Engineer: The target is a Spiroplasma protein containing a tyrosine-specific protein phosphatase domain, and the binder is a 63-residue minibinder.

Target: MSRNSDSLIDINAAEELDQSSDLSQQKLFMNPIKTEENVQYFSFPFPDFIFTDQKINIQQIKEILKLLDYYINLKDENVYLHCVQGINRSASVAFMFCVINNIVDNNNFETAFTAFKTIYPEIEPTPGWELFLKKRFPYKNLVS

Starting binder: MDYHIFSIPINIKNPKKLEKSSERVTKIRERRAKKKKSPVLAKNAKEFKKRSKELIKRLKKLQ

Predicted complex (target, then binder):
């Protein structure tokens, strides 16, 4: 009956992969930057190797987390979240999403991170991202 | 320049639905690698397939 289950959601978290400026940038929440072959593409250009959490745009974190909630929890769709290597930026966003949704033990950062690492052992945040993750735990103020 | 791009499949609530979707994404990536004759894209498709299966297995243990 439903043939529309073929759609896919692709979310880029890497600033070096961002094509928004090449596609006449329009910053509208919940609008993909392009749609090709039934894949909706979204882009959140985050920096990779940083030493301070202040380089991470908090509004963009709130928006990527809201987008994940919409497509995963409300629409029950699969989302493919990536950066370049899948170890820092996209992995950190995925970790935050898992904490928010109680998929990992959220008593404290160390317990939650250890639990997430059993699911996704590739995660290895750079110093600025790790500081952000520790400082903002358990991320309640990043969701509305 | 070709980048090594790894995608994290995220549907943690329903691992069975994630299996079906990951198989579909694997086939799409394999087809694109063949069309472009790109060894990098072929390697990425193999890694996605492997990492997706391992991730789904771990997610099933949580439920």
């Amino acid at each position: 009956m439903s043939r529309n289950s073929d759609s896919l959601i692709d979310i880029n978290a890497a600033e070096e992969l961002d094509q928004s400026s090449d596609l006449s940038q329009q910053k509208l929440f919940m609008n993909p930057i392009k749609t090709e072959e039934n894949v909706q593409y979204f882009s959140f250009p985050f920096p990779d190797f940083i030493f301070t959490d202040q380089k991470i745009n908090i509004q963009q974190i709130k928006e990527i987390l809201k987008l994940l909630d919409y497509y995963i929890n409300l629409k029950d769709e699969n989302v493919y979240l990536h950066c370049v290597q899948g170890i820092n930026r996209s992995a950190s966003v995925a970790f935050m999403f898992c904490v928010i949704n109680n998929i990992v033990d959220n008593n404290n950062f160390e317990t939650a991170f250890t639990a997430f690492k059993t699911i996704y052992p590739e995660i290895e945040p750079t110093p600025g991202w790790e500081l952000f993750l520790k400082k903002r735990f358990p991320y309640k103020n990043l969701v509305s | 320049m070709d980048y090594h791009i790894f995608s994290i499949p995220i549907n943690i609530k329903n691992p069975k639905k994630l299996e079906k979707s990951s198989e579909r994404v694997t086939k799409i990536r394999e087809r694109r690698a063949k069309k472009k004759k790109s060894p990098v894209l072929a390697k990425n498709a193999k890694e996605f397939k492997k990492r997706s299966k391992e991730l789904i297995k771990r997610l099933k243990k949580l439920q």

What does the site look like?

Analyst: It centers on the target's V79–H82 strand, with neighboring loops and helices. The binder pairs a short strand with it and adds contacts from two helices. All structures and binding effects here are computed, not measured.

Engineer: With the starting binder as the reference, what does I8H+I10E+I12A do?

Analyst: It is predicted to impair binding, leaving no reliable pose. In the reference, I8 packs on target S90, A91 and Y120, I10 on target I72, L81 and F97, and I12 on target I103. Polar or smaller replacements probably suit this largely nonpolar surface poorly.

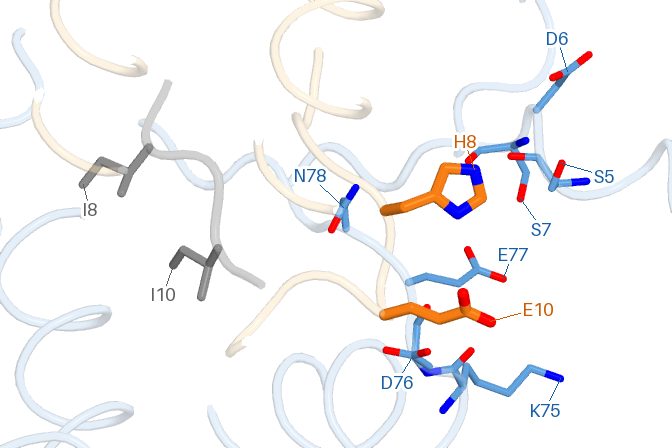
I8H and I10E overlaid on the reference pose near target D76, E77 and N78, with old side chains gray, new ones orange and target residues blue. Here and below, any dashes link polar atoms that lie close in one sampled model; only those that persist from model to model count as bonds in the text.

Engineer: And K13S+L59E?

Analyst: The modelled interaction gets weaker, and the binder's placement becomes uncertain. Serine may be too short for the hydrogen bond from loop residue K13 to target N73, while glutamate puts a charge where the second helix meets target I119.

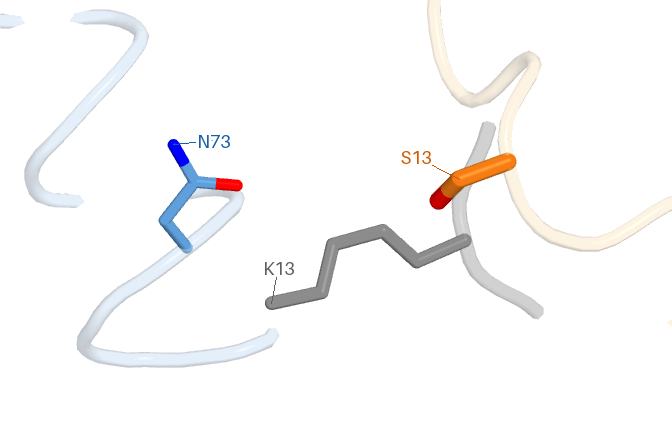
K13S with target N73.

Engineer: What about H4F+F6K, in the N-terminal loop?

Analyst: That variant comes out behind in the prediction, with no dependable pose. H4 only grazes target V84 and Q85, and F6 bonds to target V84 through its backbone, which lysine could also do. The contacts don't explain the loss.

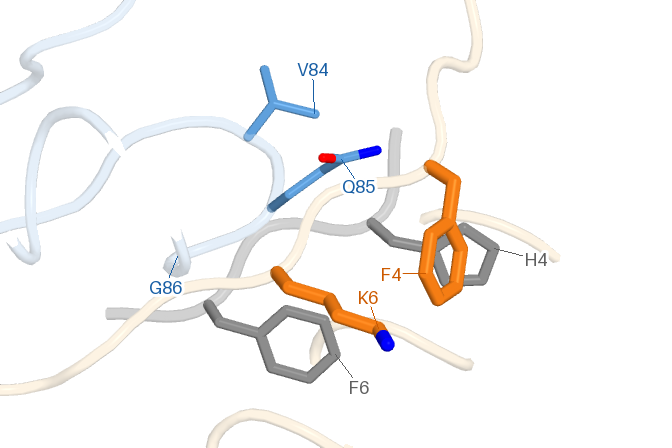
F6K and H4F near target V84, Q85 and G86.

Engineer: How does Y3F+I8E fare?

Analyst: Predicted binding weakens, and no clear pose emerges. Phenylalanine retains the ring that Y3 rests on target L17, so the likelier problem is burying glutamate's charge against target A91 and Y120.

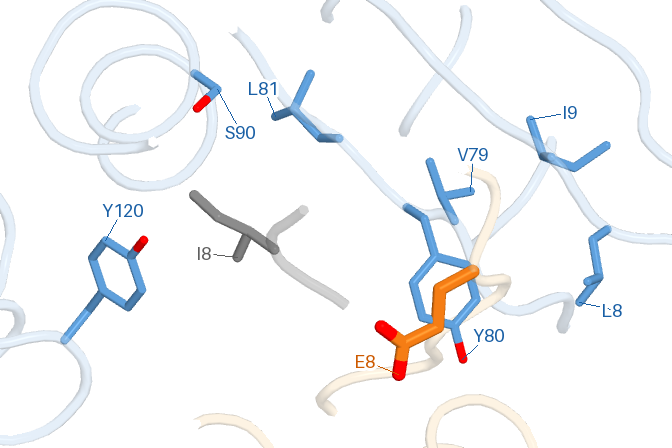
I8E superimposed on the reference pose near target L81, S90 and Y120.

Engineer: Suppose the mutations are Y3R+I8A+S21D+R24K.

Analyst: They are predicted to impair binding, and the arrangement is unresolved. Alanine offers less packing than I8, and arginine replaces the ring on target L17. In the first helix, S21's hydrogen bonds to target N78 and Y80 and R24's to the target D6 backbone are also at stake.

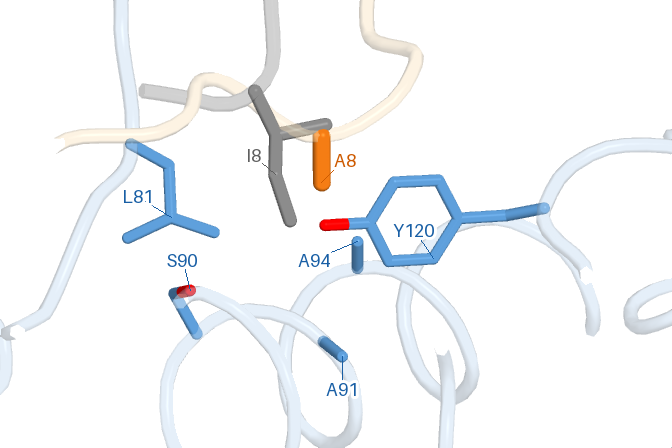
I8A among target L81, S90, A91, A94 and Y120.

Engineer: What happens with F6L+P9W+N11S?

Analyst: The modelled interaction weakens, without a trustworthy pose. Tryptophan may be too bulky where strand residue P9 meets target Y80, and serine may not reproduce N11's hydrogen bond to target N78. Leucine could keep F6's backbone bond.

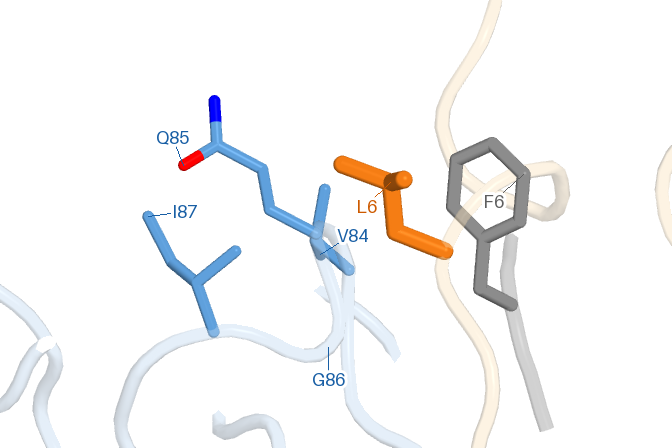
F6L beside target V84 through I87.

Engineer: And L55A+L59E+L62I, along the second helix?

Analyst: This falls behind in the prediction and has no reliable placement. All three leucines pack on target I119, so shrinking one, charging another and reshaping the third plausibly disrupts a shared hydrophobic patch.

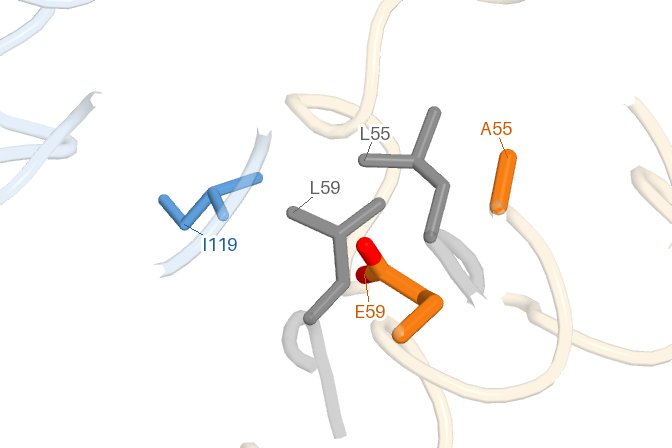
L55A and L59E with target I119.

Engineer: What does S7M+S21P+R24S+R58K give?

Analyst: Weaker predicted binding and an uncertain pose. Proline removes S21's hydroxyl and may distort the first helix. The arginines' hydrogen bonds to the target backbone at D6 and I119 may also go, and methionine adds bulk beside target Y80.

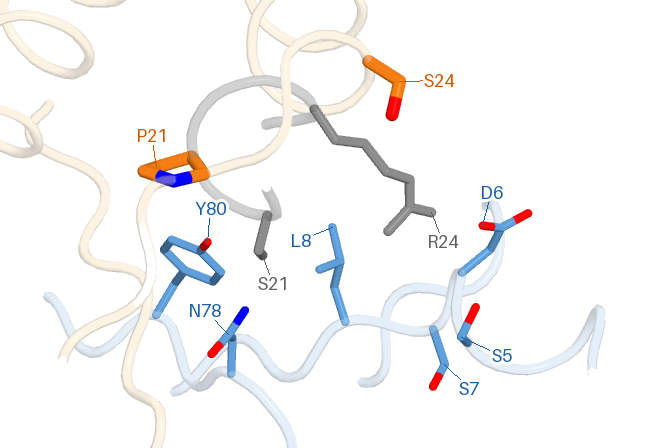
R24S and S21P laid over the reference pose near target D6, L8, N78 and Y80.

Engineer: How about I10H+R51Y?

Analyst: The modelled interaction gets weaker, with no convincing pose. Histidine brings polarity into I10's hydrophobic pocket. In the second helix, tyrosine cannot replace the salt bridge to target E122 made by R51, which also hydrogen-bonds to target Y120. Either change could be responsible.

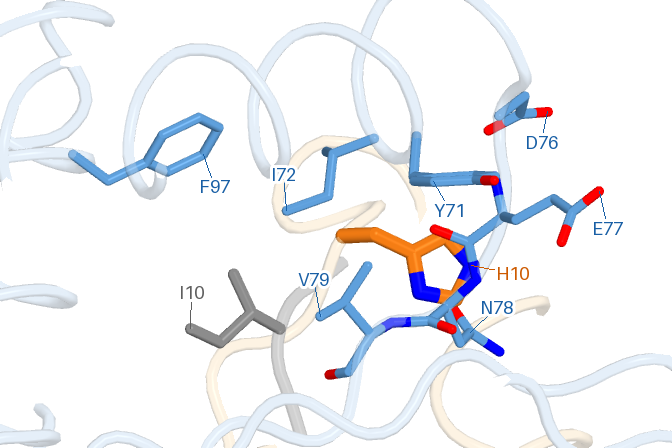
I10H overlaid on the reference pose near target I72, V79 and F97.

Engineer: What is the effect of I8P+I10G?

Analyst: It is predicted to impair binding, and the pose is undefined. The two isoleucines pair their backbones with target L81 and V79. Proline lacks the amide hydrogen used in such pairing, and glycine has no side chain to pack.

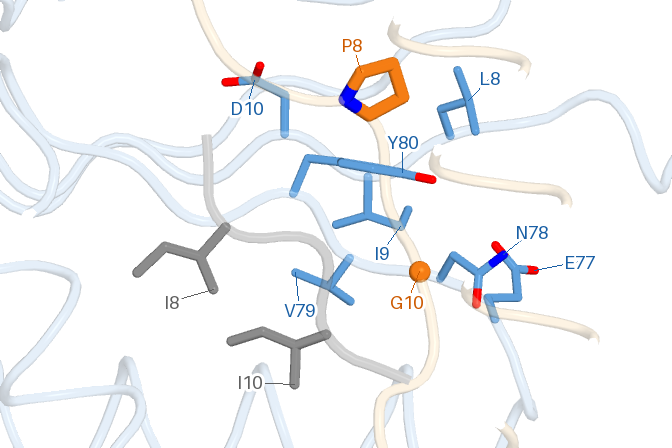
I8P and I10G superimposed on the reference pose near target N78, V79 and Y80.

Engineer: And I8G+I10G?

Analyst: It comes out behind in the prediction, again without a credible pose. Glycine can form backbone hydrogen bonds, so the strand probably also needs the isoleucines' packing or their greater stiffness.

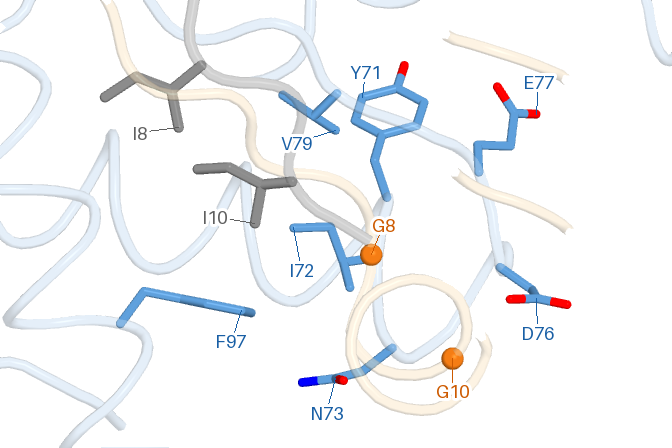
I8G and I10G laid over the reference pose near target I72, V79 and F97.

Engineer: Where does I5V+F6L+I28L+F48W land?

Analyst: Predicted binding is essentially unchanged, so the reference stays. V5 keeps target H82 but loses L17, while L6 keeps its backbone bond and adds packing on target Q85. L28 only brushes target E37, and W48 rests on target Y80 as F48 does. Elsewhere, N11 loses target N78 and K17 its salt bridge to target D76. These hydrophobic swaps seem tolerated together.

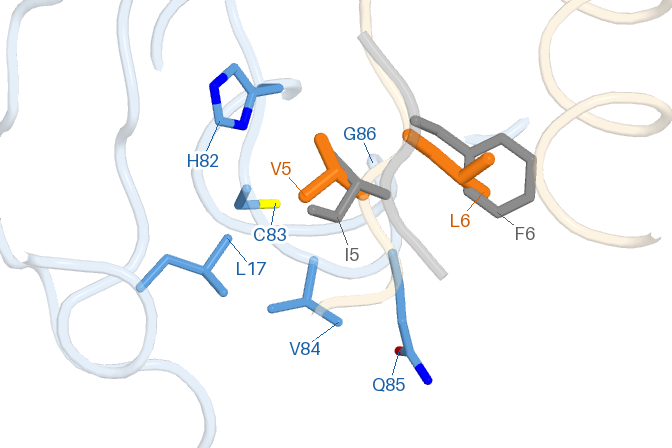
F6L and I5V near target L17, H82, V84 and Q85.

Engineer: What about S22R+E23K, in the first helix?

Analyst: The modelled interaction gets much stronger, and this becomes the reference. Position 22 keeps its backbone bond to target Y80, and position 23 has no lasting target contact before or after. The N-terminal loop shifts from target L17 toward V84 and Q85. Added positive charge might suit nearby acidic target residues, but the contacts don't explain the gain.

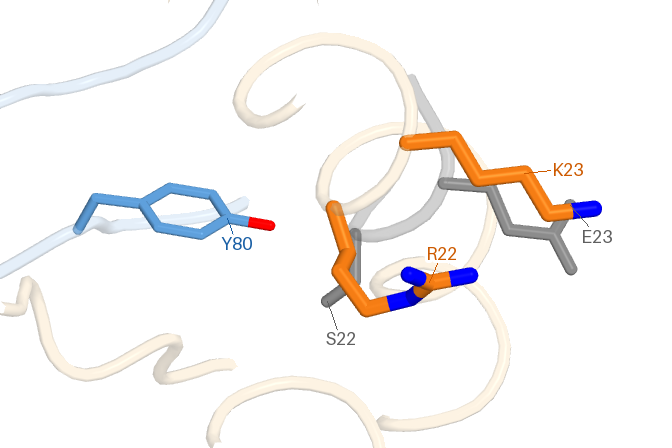
S22R and E23K with target Y80.

Engineer: From there, what does I10L+I12P+R22T do?

Analyst: It comes out far ahead in the prediction and is carried forward. L10 keeps the backbone pairing and target I72, trading target L81 and F97 for L68 and A94, so leucine may fit the pocket better. P12 retains target F97 and I103, loses N101 and may stiffen the loop. T22 adds a hydrogen bond and packing with target Y80, and Y3 and I5 return to target L17. No single mutation can take the credit.

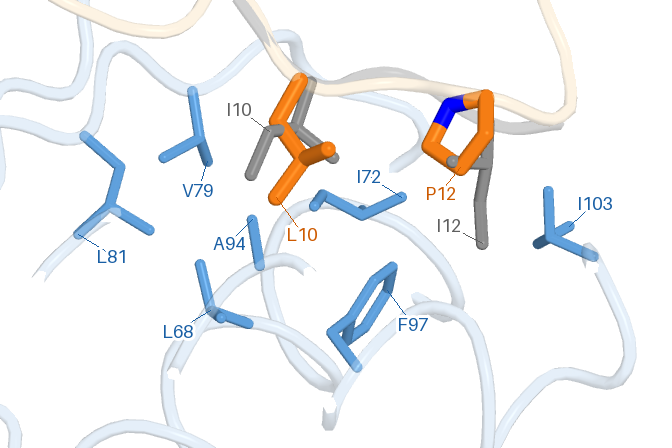
I10L and I12P among target L68, I72, A94, F97 and I103.

Engineer: And R24Q+R51Q?

Analyst: That pair is predicted to impair binding severely. Position 24 has no persistent target contact either way. Q51 loses the hydrogen bond to target Y120 and the salt bridge to target E122, and L55 also leaves target Y120. The shorter, neutral side chain at 51 is the likelier cause.

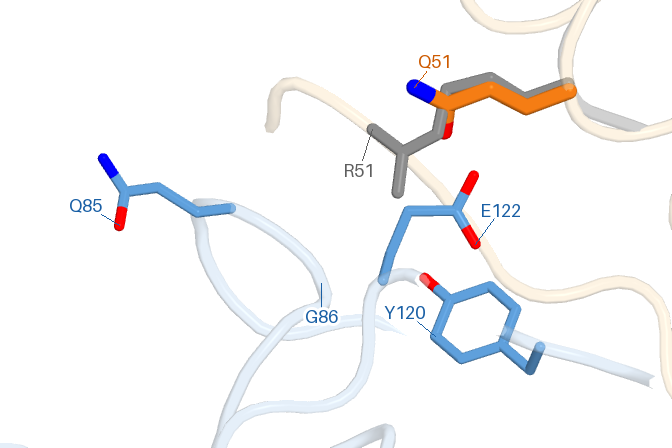
R51Q near target Q85, G86, Y120 and E122.

Engineer: How does F6V+S7P+R29M+R32L compare?

Analyst: The modelled interaction gets stronger, making this the reference. V6 keeps the backbone bond but gives up target Y120. P7 packs on target F29 and H82, where serine makes only glancing contact. In the first helix, M29 reaches target F29 and L32 reaches target N31 and I33, where neither arginine has a steady partner. The wider packing probably outweighs R51's lost salt bridge.

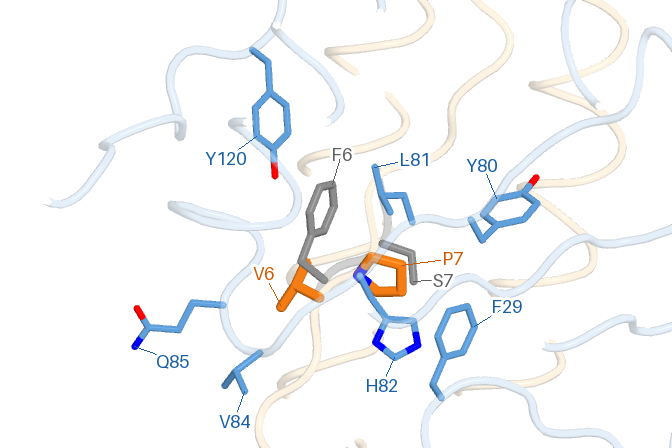
F6V and S7P near target F29, H82, V84 and Y120.

Engineer: What does D2Y+P7K+T22V+L59M bring?

Analyst: It comes out behind in the prediction. K7 gains a salt bridge to target D10 but loses target F29. V22, lacking a hydroxyl, keeps only the backbone bond to target Y80. M59 scarcely reaches target I119, and Y2 loses a faint contact with target N31. The new charge pair apparently cannot cover these losses.

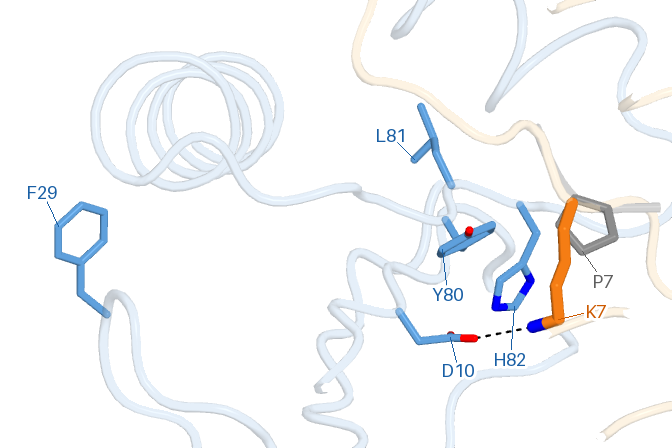
P7K near target D10, F29 and H82.

Engineer: And N11H+R51Q?

Analyst: Predicted binding gets weaker. H11 packs more widely, on target I72, D76, E77 and N78, but keeps only the D76 hydrogen bond, losing the one to N78. Q51 still touches target E122 but drops arginine's hydrogen bonds to target Y120 and the Q85 backbone. V6 also loses its bond to target V84. Extra packing seems a poor exchange for those bonds.

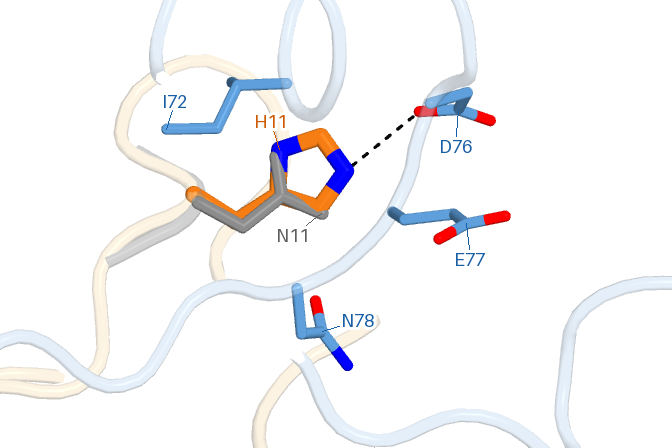
N11H with target I72, D76, E77 and N78.

Engineer: Which design is best overall?

Analyst: The one carrying F6V+S7P+I10L+I12P+S22T+E23K+R29M+R32L. It comes out far ahead of the start in the prediction, with a confidently modelled interface.

Final binder: MDYHIVPIPLNPKNPKKLEKSTKRVTKIMERLAKKKKSPVLAKNAKEFKKRSKELIKRLKKLQ

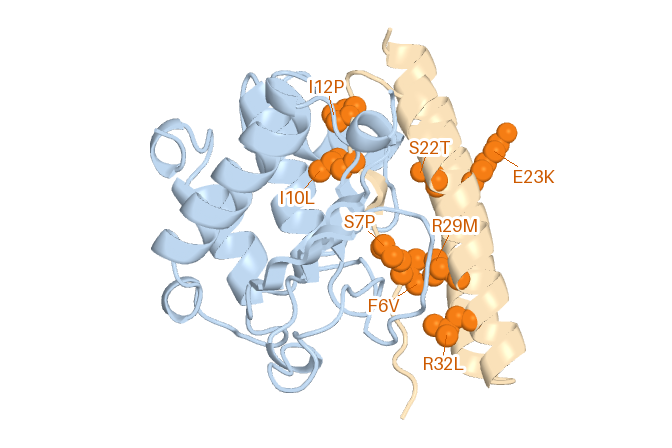
The final complex, with the target pale blue, the binder pale orange and side chains that differ from the start as orange spheres.

Engineer: So what does this target want from a binder?

Analyst: The predictions favor a strand paired with target V79 and L81, carrying branched hydrophobic side chains at binder positions 8 and 10. Around it, they favor prolines at 7 and 12, nonpolar residues at 29 and 32 facing target F29 and I33, and leucines at 55, 59 and 62 on target I119.

The preferred polar contacts come from binder N11 at target D76 and N78, small hydroxyl residues at 21 and 22 beside target Y80, and arginine at 51, whose hydrogen bonds may matter more than its salt bridge. Lysine at 23 accompanies a large predicted gain without an evident contact.

Since the mutations come in groups, each preference is an inference. The predictions argue against polar, tiny or proline residues at 8 and 10, glutamate at 59 and glutamine at 51.